Engineer: The target is a winged helix DNA-binding protein from Clostridium botulinum: MESHIFLKDIAKGLNNISWDILSMLKANEKLSYGNIKDKLNISQNKVSKELARLEGALLIDSKRDEVDARVYVFTLTENGFKILDNK

The starting design is a 71-residue minibinder: SFIDILKKTIRDLAKLVGVPEAEIRRIFRDMLGAGKSFDDVQKALQKKYGKYKKEIEQIFEDFFRAAEALQ

This is the structural model for those sequences.
């Protein structure tokens, strides 16, 4: 299975919240959990569930922020950029 | 869904070779992001975890079959 073909199958499983998160990460190189939650104005459980889905789909990564290691930040992976370009 | 199939495959691989799921996810992410195929990922994992070559082959066969059934 070629890598760009699997992105089409991934995209079928994404909802509006998924696309909103991906779009905001494209526009804002990295965002913390709190940044994403504040921009979406939805329940904490929905944000957490969706972030876990996107990470499991290999579209985003999480890491500790280089400046403030107490904060986790999310970034797009190469596949995250590609799936937005092929939307 | 394909996302569920992929997540299950990564979980099964991590359980098999005894590492965190994040380590297996990183390998998939890096190779697929570089344009490599799922076959390439299988070969890389079989090389890295040679003790489990046959079991890894079976997990990928199940993954390919499940992914094909979604079409």
């Amino acid at each position: 299975m070629e890598s760009h073909i699997f992105l089409k199958d991934i995209a079928k499983g994404l909802n509006n919240i998924s696309w909103d998160i991906l779009s905001m990460l494209k526009a804002n190189e990295k965002l913390s959990y709190g940044n994403i939650k504040d921009k979406l104005n939805i329940s904490q459980n929905k944000v957490s569930k969706e972030l876990a889905r996107l990470e499991g789909a290999l579209l985003i990564d999480s890491k500790r922020d280089e400046v403030d290691a107490r904060v986790y930040v999310f970034t797009l992976t190469e596949n995250g950029f590609k799936i937005l370009d092929n939307k | 869904s394909f996302i569920d199939i992929l997540k299950k495959t990564i979980r099964d691989l991590a359980k098999l070779v005894g590492v965190p799921e994040a380590e297996i996810r990183r390998i998939f992410r890096d190779m697929l992001g570089a344009g490599k195929s799922f076959d390439d990922v299988q070969k890389a994992l079989q090389k890295k975890y040679g003790k489990y070559k046959k079991e890894i082959e079976q997990i990928f066969e199940d993954f390919f079959r499940a992914a094909e059934a979604l079409q």

Where do they meet?

Analyst: The binder's first helix lays Phe2, Ile3, Leu6 and Lys7 across a mostly nonpolar target surface that includes Phe6, Ile10, Gly13, Gly56, Ala57 and Leu58. On its second helix, Arg25 rests against target Glu55 and Leu58, and Arg29 pairs with target Asp61. Binder Leu32 and Phe38 also meet target Phe6. All structures and changes in binding here come from computation rather than measurement.

Engineer: True or false: the first trial, S1D, boosts affinity.

Analyst: True, predicted affinity goes up. Ser1, in the binder's opening loop, has no steady partner, whereas the negatively charged aspartate forms a salt bridge with target Arg53, the likely source of the gain. S1D joins the parent sequence, the best design so far, on which each trial builds.

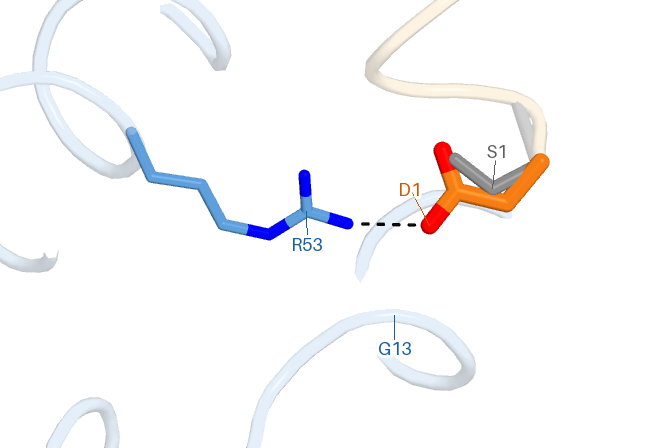
S1D near target Gly13 and Arg53, with the old side chain gray, the new one orange and target residues blue. Only one of the repeated predictions is pictured each time, with dashes for its possible hydrogen bonds; the text counts only contacts that most of the models share.

Engineer: If F2L is made, does binding suffer?

Analyst: No, it is predicted to hold steady. On the first helix, leucine touches target Met1, Phe6, Asp9 and Ile10 just as phenylalanine does, so an aromatic ring seems optional. The parent sequence keeps Phe2.

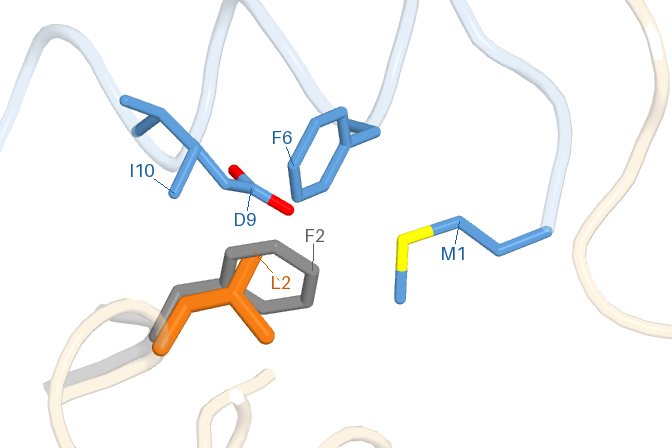
F2L beside target Met1, Phe6, Asp9 and Ile10.

Engineer: How does I3L stack up against the parent sequence?

Analyst: Far behind it in predicted binding. Binder Ile3 nestles among target Ile10, Gly13, Arg53 and Ala57, but the leucine variant cannot be placed reliably. Leucine is the same size and branches differently, which suggests that shape matters here.

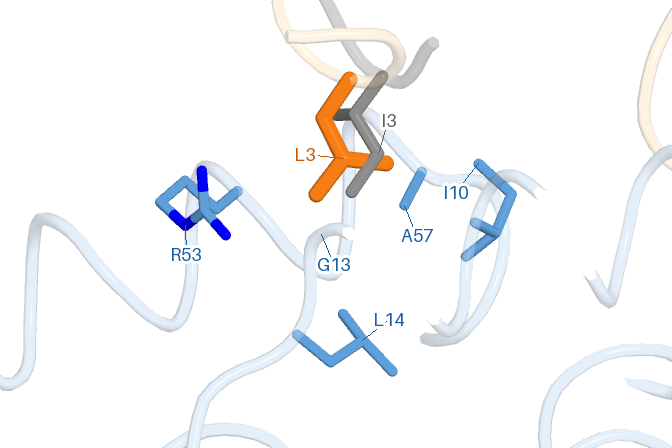
I3L among target Ile10, Gly13, Arg53 and Ala57.

Engineer: Is binding impaired by R29Y?

Analyst: Yes, severely, in the prediction. Tyrosine keeps this second-helix position against target Asp61 and Thr77 and adds Leu58, while binder Leu6 gains target Ala57. However, the salt bridge to Asp61 disappears, and extra packing apparently cannot make up for it.

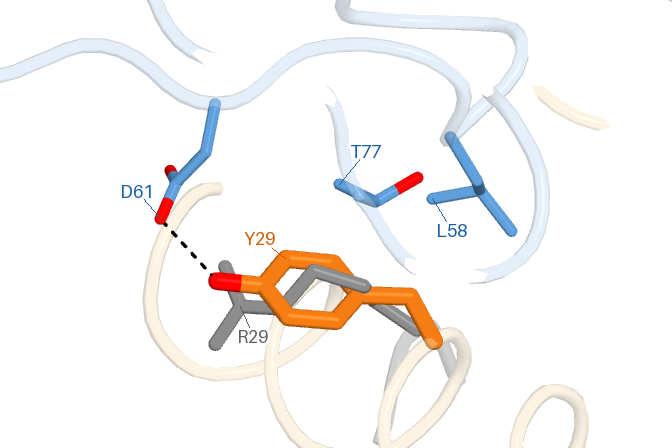
R29Y with target Leu58, Asp61 and Thr77.

Engineer: If we introduce F38L, should the binder improve?

Analyst: No, expect no meaningful change. From the third helix, either side chain lies against target Met1 and Phe6, so a smaller hydrophobic group seems sufficient. Phe38 stays.

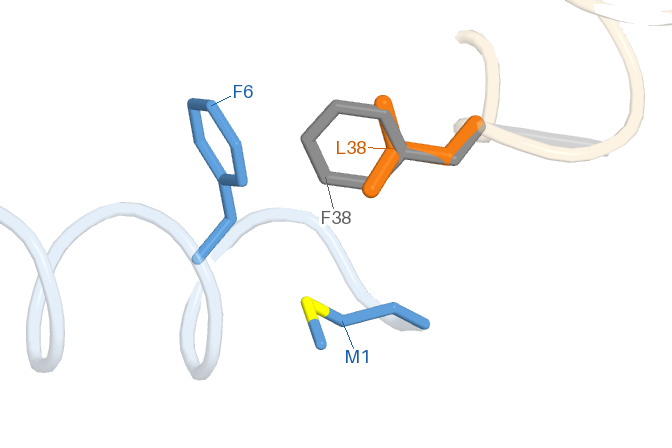
F38L next to target Met1 and Phe6.

Engineer: True or false: F2R raises affinity.

Analyst: False; computed affinity drops sharply. Arginine forms a salt bridge with target Asp9 and still touches Phe6, but gives up Met1 and Ile10. Contacts shift elsewhere too: despite gains such as a backbone hydrogen bond from binder Phe38 to target Met1, binder Ile3 loses target Gly13 and binder Leu32 loses target Phe6. Since leucine is tolerated, position 2 probably needs hydrophobic character.

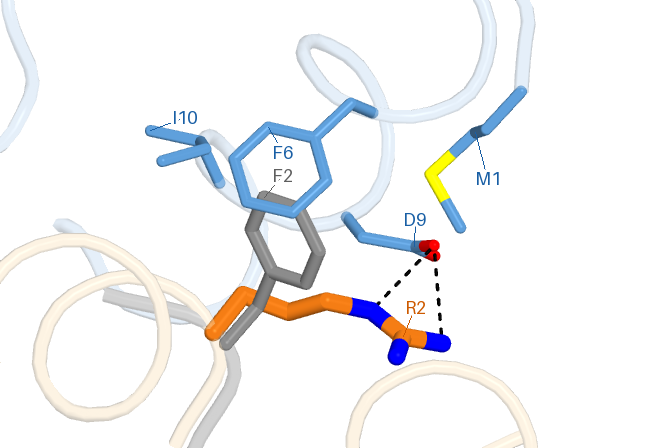
F2R beside target Met1, Phe6, Asp9 and Ile10.

Engineer: Would binding suffer with I3V?

Analyst: Yes, modelled binding suffers greatly. Valine branches like isoleucine but is one carbon smaller. It keeps target Ile10, Arg53 and Ala57 and no longer reaches Gly13. Glycine has no side chain, so it may leave a hollow that isoleucine fills.

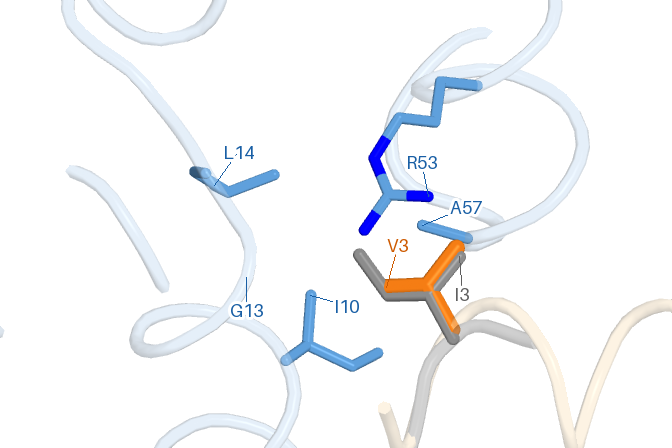
I3V among target Ile10, Gly13, Arg53 and Ala57.

Engineer: How does D1E compare with the parent sequence?

Analyst: Behind it on predicted binding. Aspartate's salt bridge with target Arg53 dwindles to a glancing contact. The charge is unchanged, so glutamate's extra length probably positions it less well.

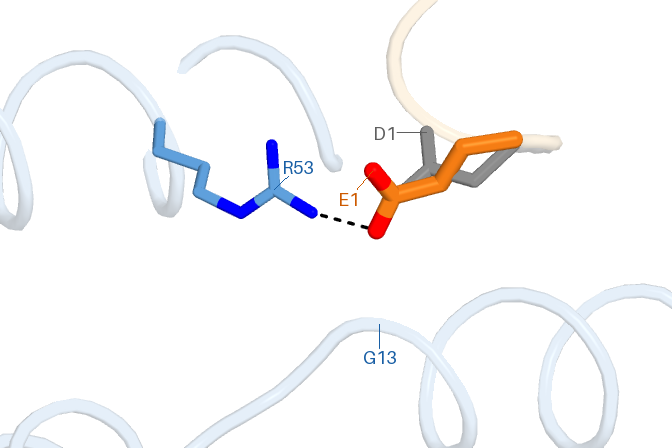
D1E near target Gly13 and Arg53.

Engineer: Does S37K impair binding?

Analyst: No, it is predicted to be preserved. Ser37, in a binder loop, only grazes target Met1, while lysine lies against target Glu2 and forms a salt bridge with it. The contacts don't explain why that brings no benefit, and the replacement is not kept.

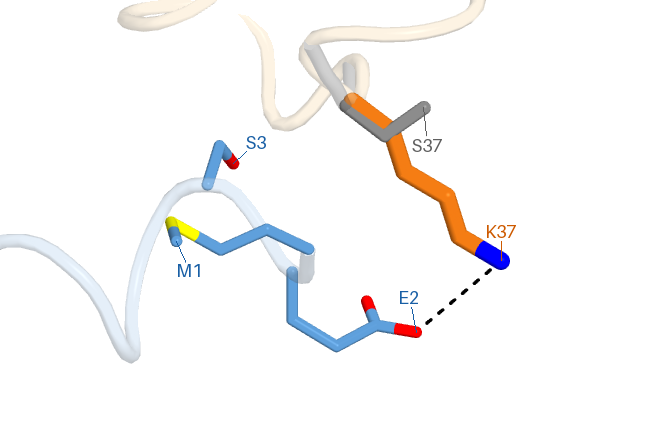
S37K with target Met1, Glu2 and Ser3.

Engineer: Should we expect an improvement from I3F?

Analyst: No, expect a steep decline. Isoleucine's fit against target Ile10, Gly13, Arg53 and Ala57 gives way to an uncertain binding arrangement. The ring may be too bulky, though there are no dependable contacts to show it.

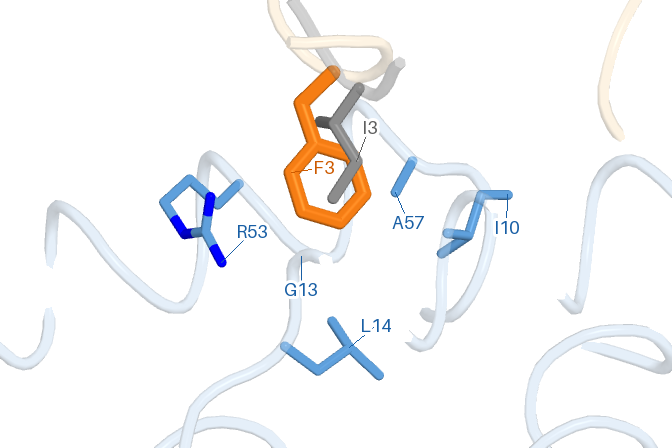
I3F among target Ile10, Gly13, Leu14, Arg53 and Ala57.

Engineer: True or false: I3R strengthens binding.

Analyst: False; predicted affinity falls a long way. No trustworthy placement emerges for this variant either. A long, charged side chain plausibly suits neither isoleucine's nonpolar niche nor the nearby positive charge of target Arg53.

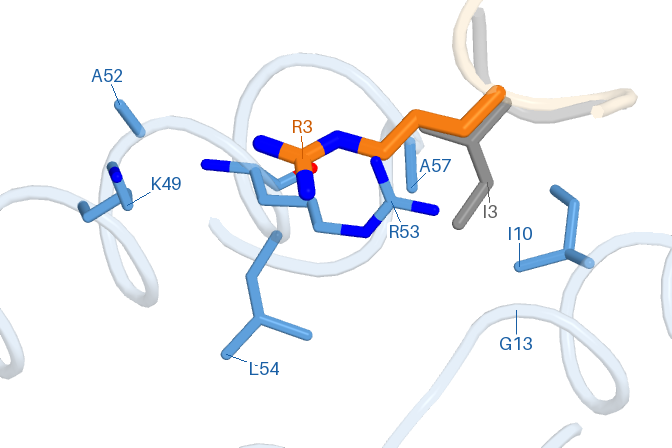
I3R laid onto the earlier design's pose, with target residues including Ile10, Gly13, Arg53 and Ala57.

Engineer: If L32F is made, does binding suffer?

Analyst: Yes, it is predicted to weaken. Leucine on the second helix touches target Phe6, whereas phenylalanine meets target Leu58 instead. Binder Leu6 gains target Ala57, but binder Phe2 and Phe38 lose target Met1, and the backbone of binder Gly33 loses its hydrogen bond to target Lys82. The larger ring seems to unsettle its surroundings.

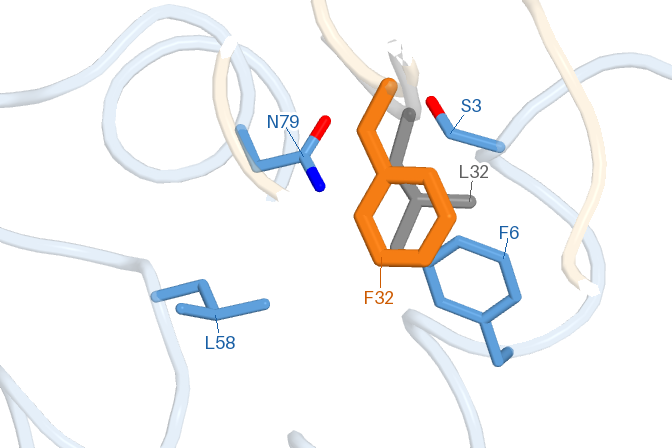
L32F with target Ser3, Phe6, Leu58 and Asn79.

Engineer: Where does I3E stand against the parent sequence?

Analyst: Far behind in computed binding. Isoleucine's packing is replaced by no clear arrangement. Although target Arg53 offers an opposite charge, burying a carboxylate near target Ile10 and Ala57 is probably too costly.

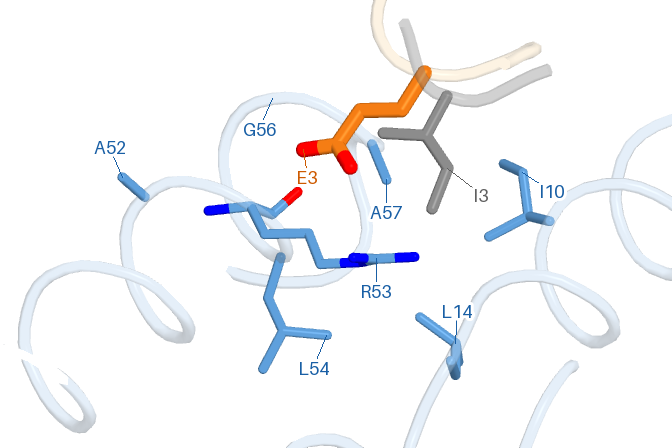
I3E among target Ile10, Leu14, Arg53 and Ala57.

Engineer: Is binding impaired by R25K?

Analyst: Yes, the predicted loss is large. Both side chains are positive and both rest on target Leu58 from the second helix, so the contacts leave this result unexplained.

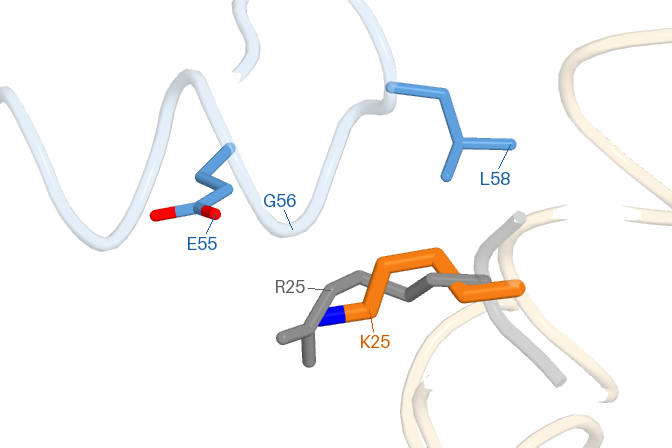
R25K beside target Glu55, Gly56 and Leu58.

Engineer: If we introduce K7I, should we expect a better binder?

Analyst: Yes, improvement is expected. Both residues cover target Gly56 from the first helix, and with isoleucine, binder Leu6 also reaches target Ala57. A nonpolar side chain may suit the exposed glycine backbone better. The Leu6 contact alone is no guarantee, since it also appears with R29Y, F2R and L32F. K7I joins S1D in the parent sequence.

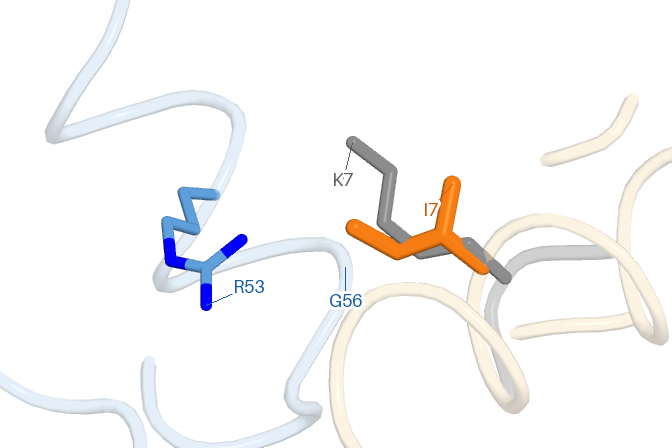
K7I near target Arg53 and Gly56.

Engineer: True or false: I3N increases affinity.

Analyst: False; modelled affinity is much lower. Asparagine touches target Ile10 and hydrogen-bonds to its backbone, but abandons target Gly13, Arg53 and Ala57. Binder Phe28 also loses target Leu58. The polar bond appears a poor trade for that packing.

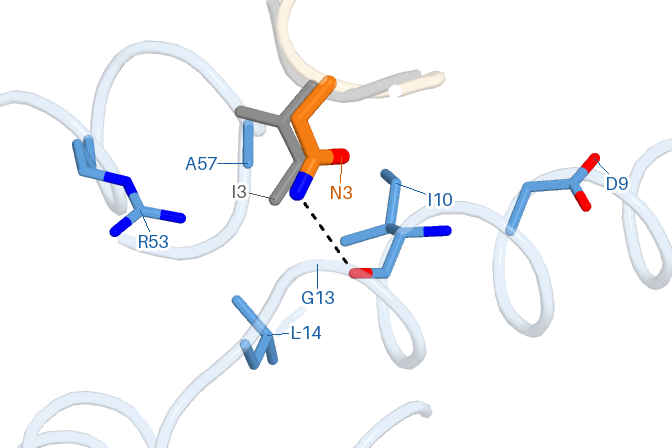
I3N among target Ile10, Gly13, Arg53 and Ala57.

Engineer: Would D1H hurt binding?

Analyst: Yes, badly, according to the prediction. Histidine is mostly neutral and finds no lasting partner where aspartate pairs with target Arg53. Binder Ile3 and Asp4 lose that arginine too, suggesting that Asp1 helps hold it in place.

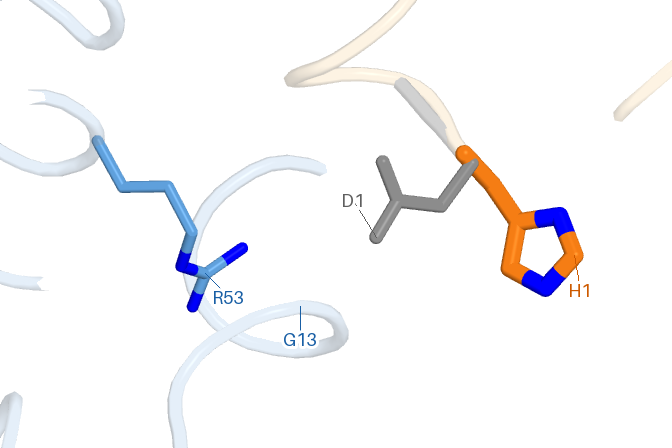
D1H near target Gly13 and Arg53.

Engineer: How does D4R stack up against the parent sequence?

Analyst: Roughly level in predicted binding. Asp4, on the binder's first helix, forms a salt bridge with target Arg53, and arginine makes no stable contact. That bridge seems dispensable, perhaps because binder Asp1 already engages the same residue. Asp4 stays.

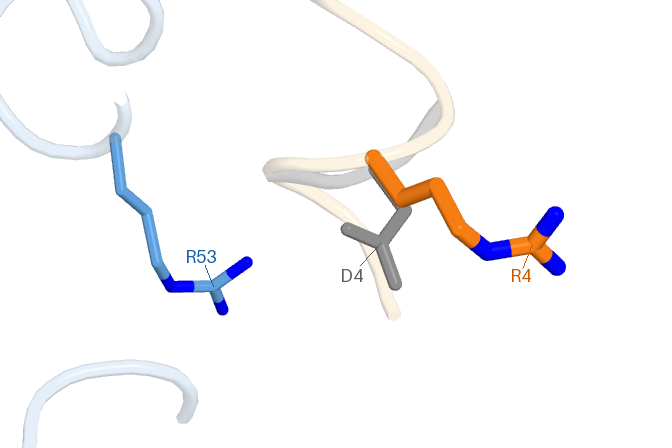
D4R with target Arg53.

Engineer: Is binding impaired by I3F now that the parent sequence carries K7I?

Analyst: Yes, predicted binding is again heavily impaired. This time the ring settles against target Ile10, Leu14, Arg53 and Ala57, but it misses isoleucine's contact with Gly13, and binder Asp4 loses its salt bridge. Given the D4R result, poor fit is a likelier cause than the lost bridge.

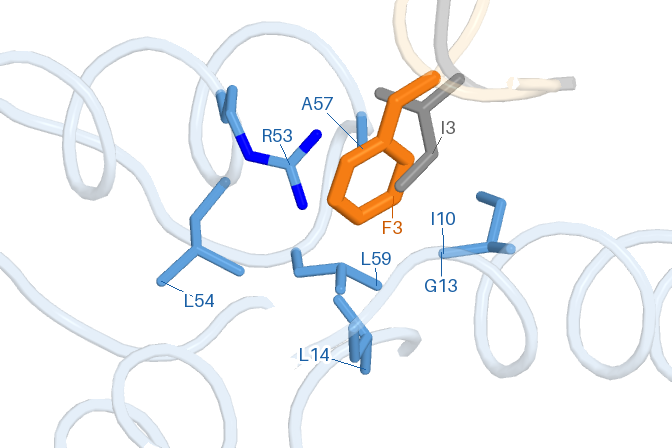
I3F with target Ile10, Gly13, Leu14, Arg53 and Ala57.

Engineer: Which design is best overall?

Analyst: The one carrying S1D and K7I, which is predicted to bind far better than the start and has a confidently modelled interface: DFIDILIKTIRDLAKLVGVPEAEIRRIFRDMLGAGKSFDDVQKALQKKYGKYKKEIEQIFEDFFRAAEALQ

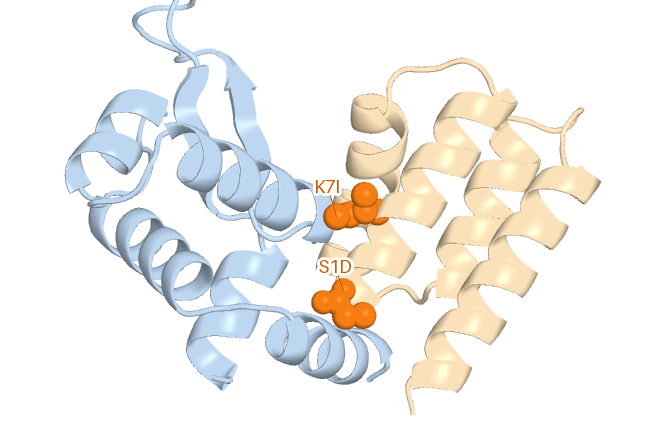
The whole final complex, with the target pale blue, the binder pale orange and the side chains changed by S1D and K7I as orange spheres.

Engineer: So what does this target want from a binder?

Analyst: The predictions favor a closely fitted hydrophobic center. Binder position 3 wants isoleucine against target Ile10, Gly13, Arg53 and Ala57, as every alternative tried there fares far worse. Positions 2 and 38 accept phenylalanine or leucine beside target Phe6, position 32 prefers leucine to phenylalanine, and position 7 prefers isoleucine to lysine over target Gly56.

Around that center, they favor binder Asp1 facing target Arg53, binder Arg29 facing target Asp61, and binder Arg25 against target Leu58. Charge seems to matter less at binder positions 4 and 37. They argue against trading central packing for polar contacts, and against assuming that a conservative replacement is safe: I3L, I3V, D1E and R25K all lower predicted binding.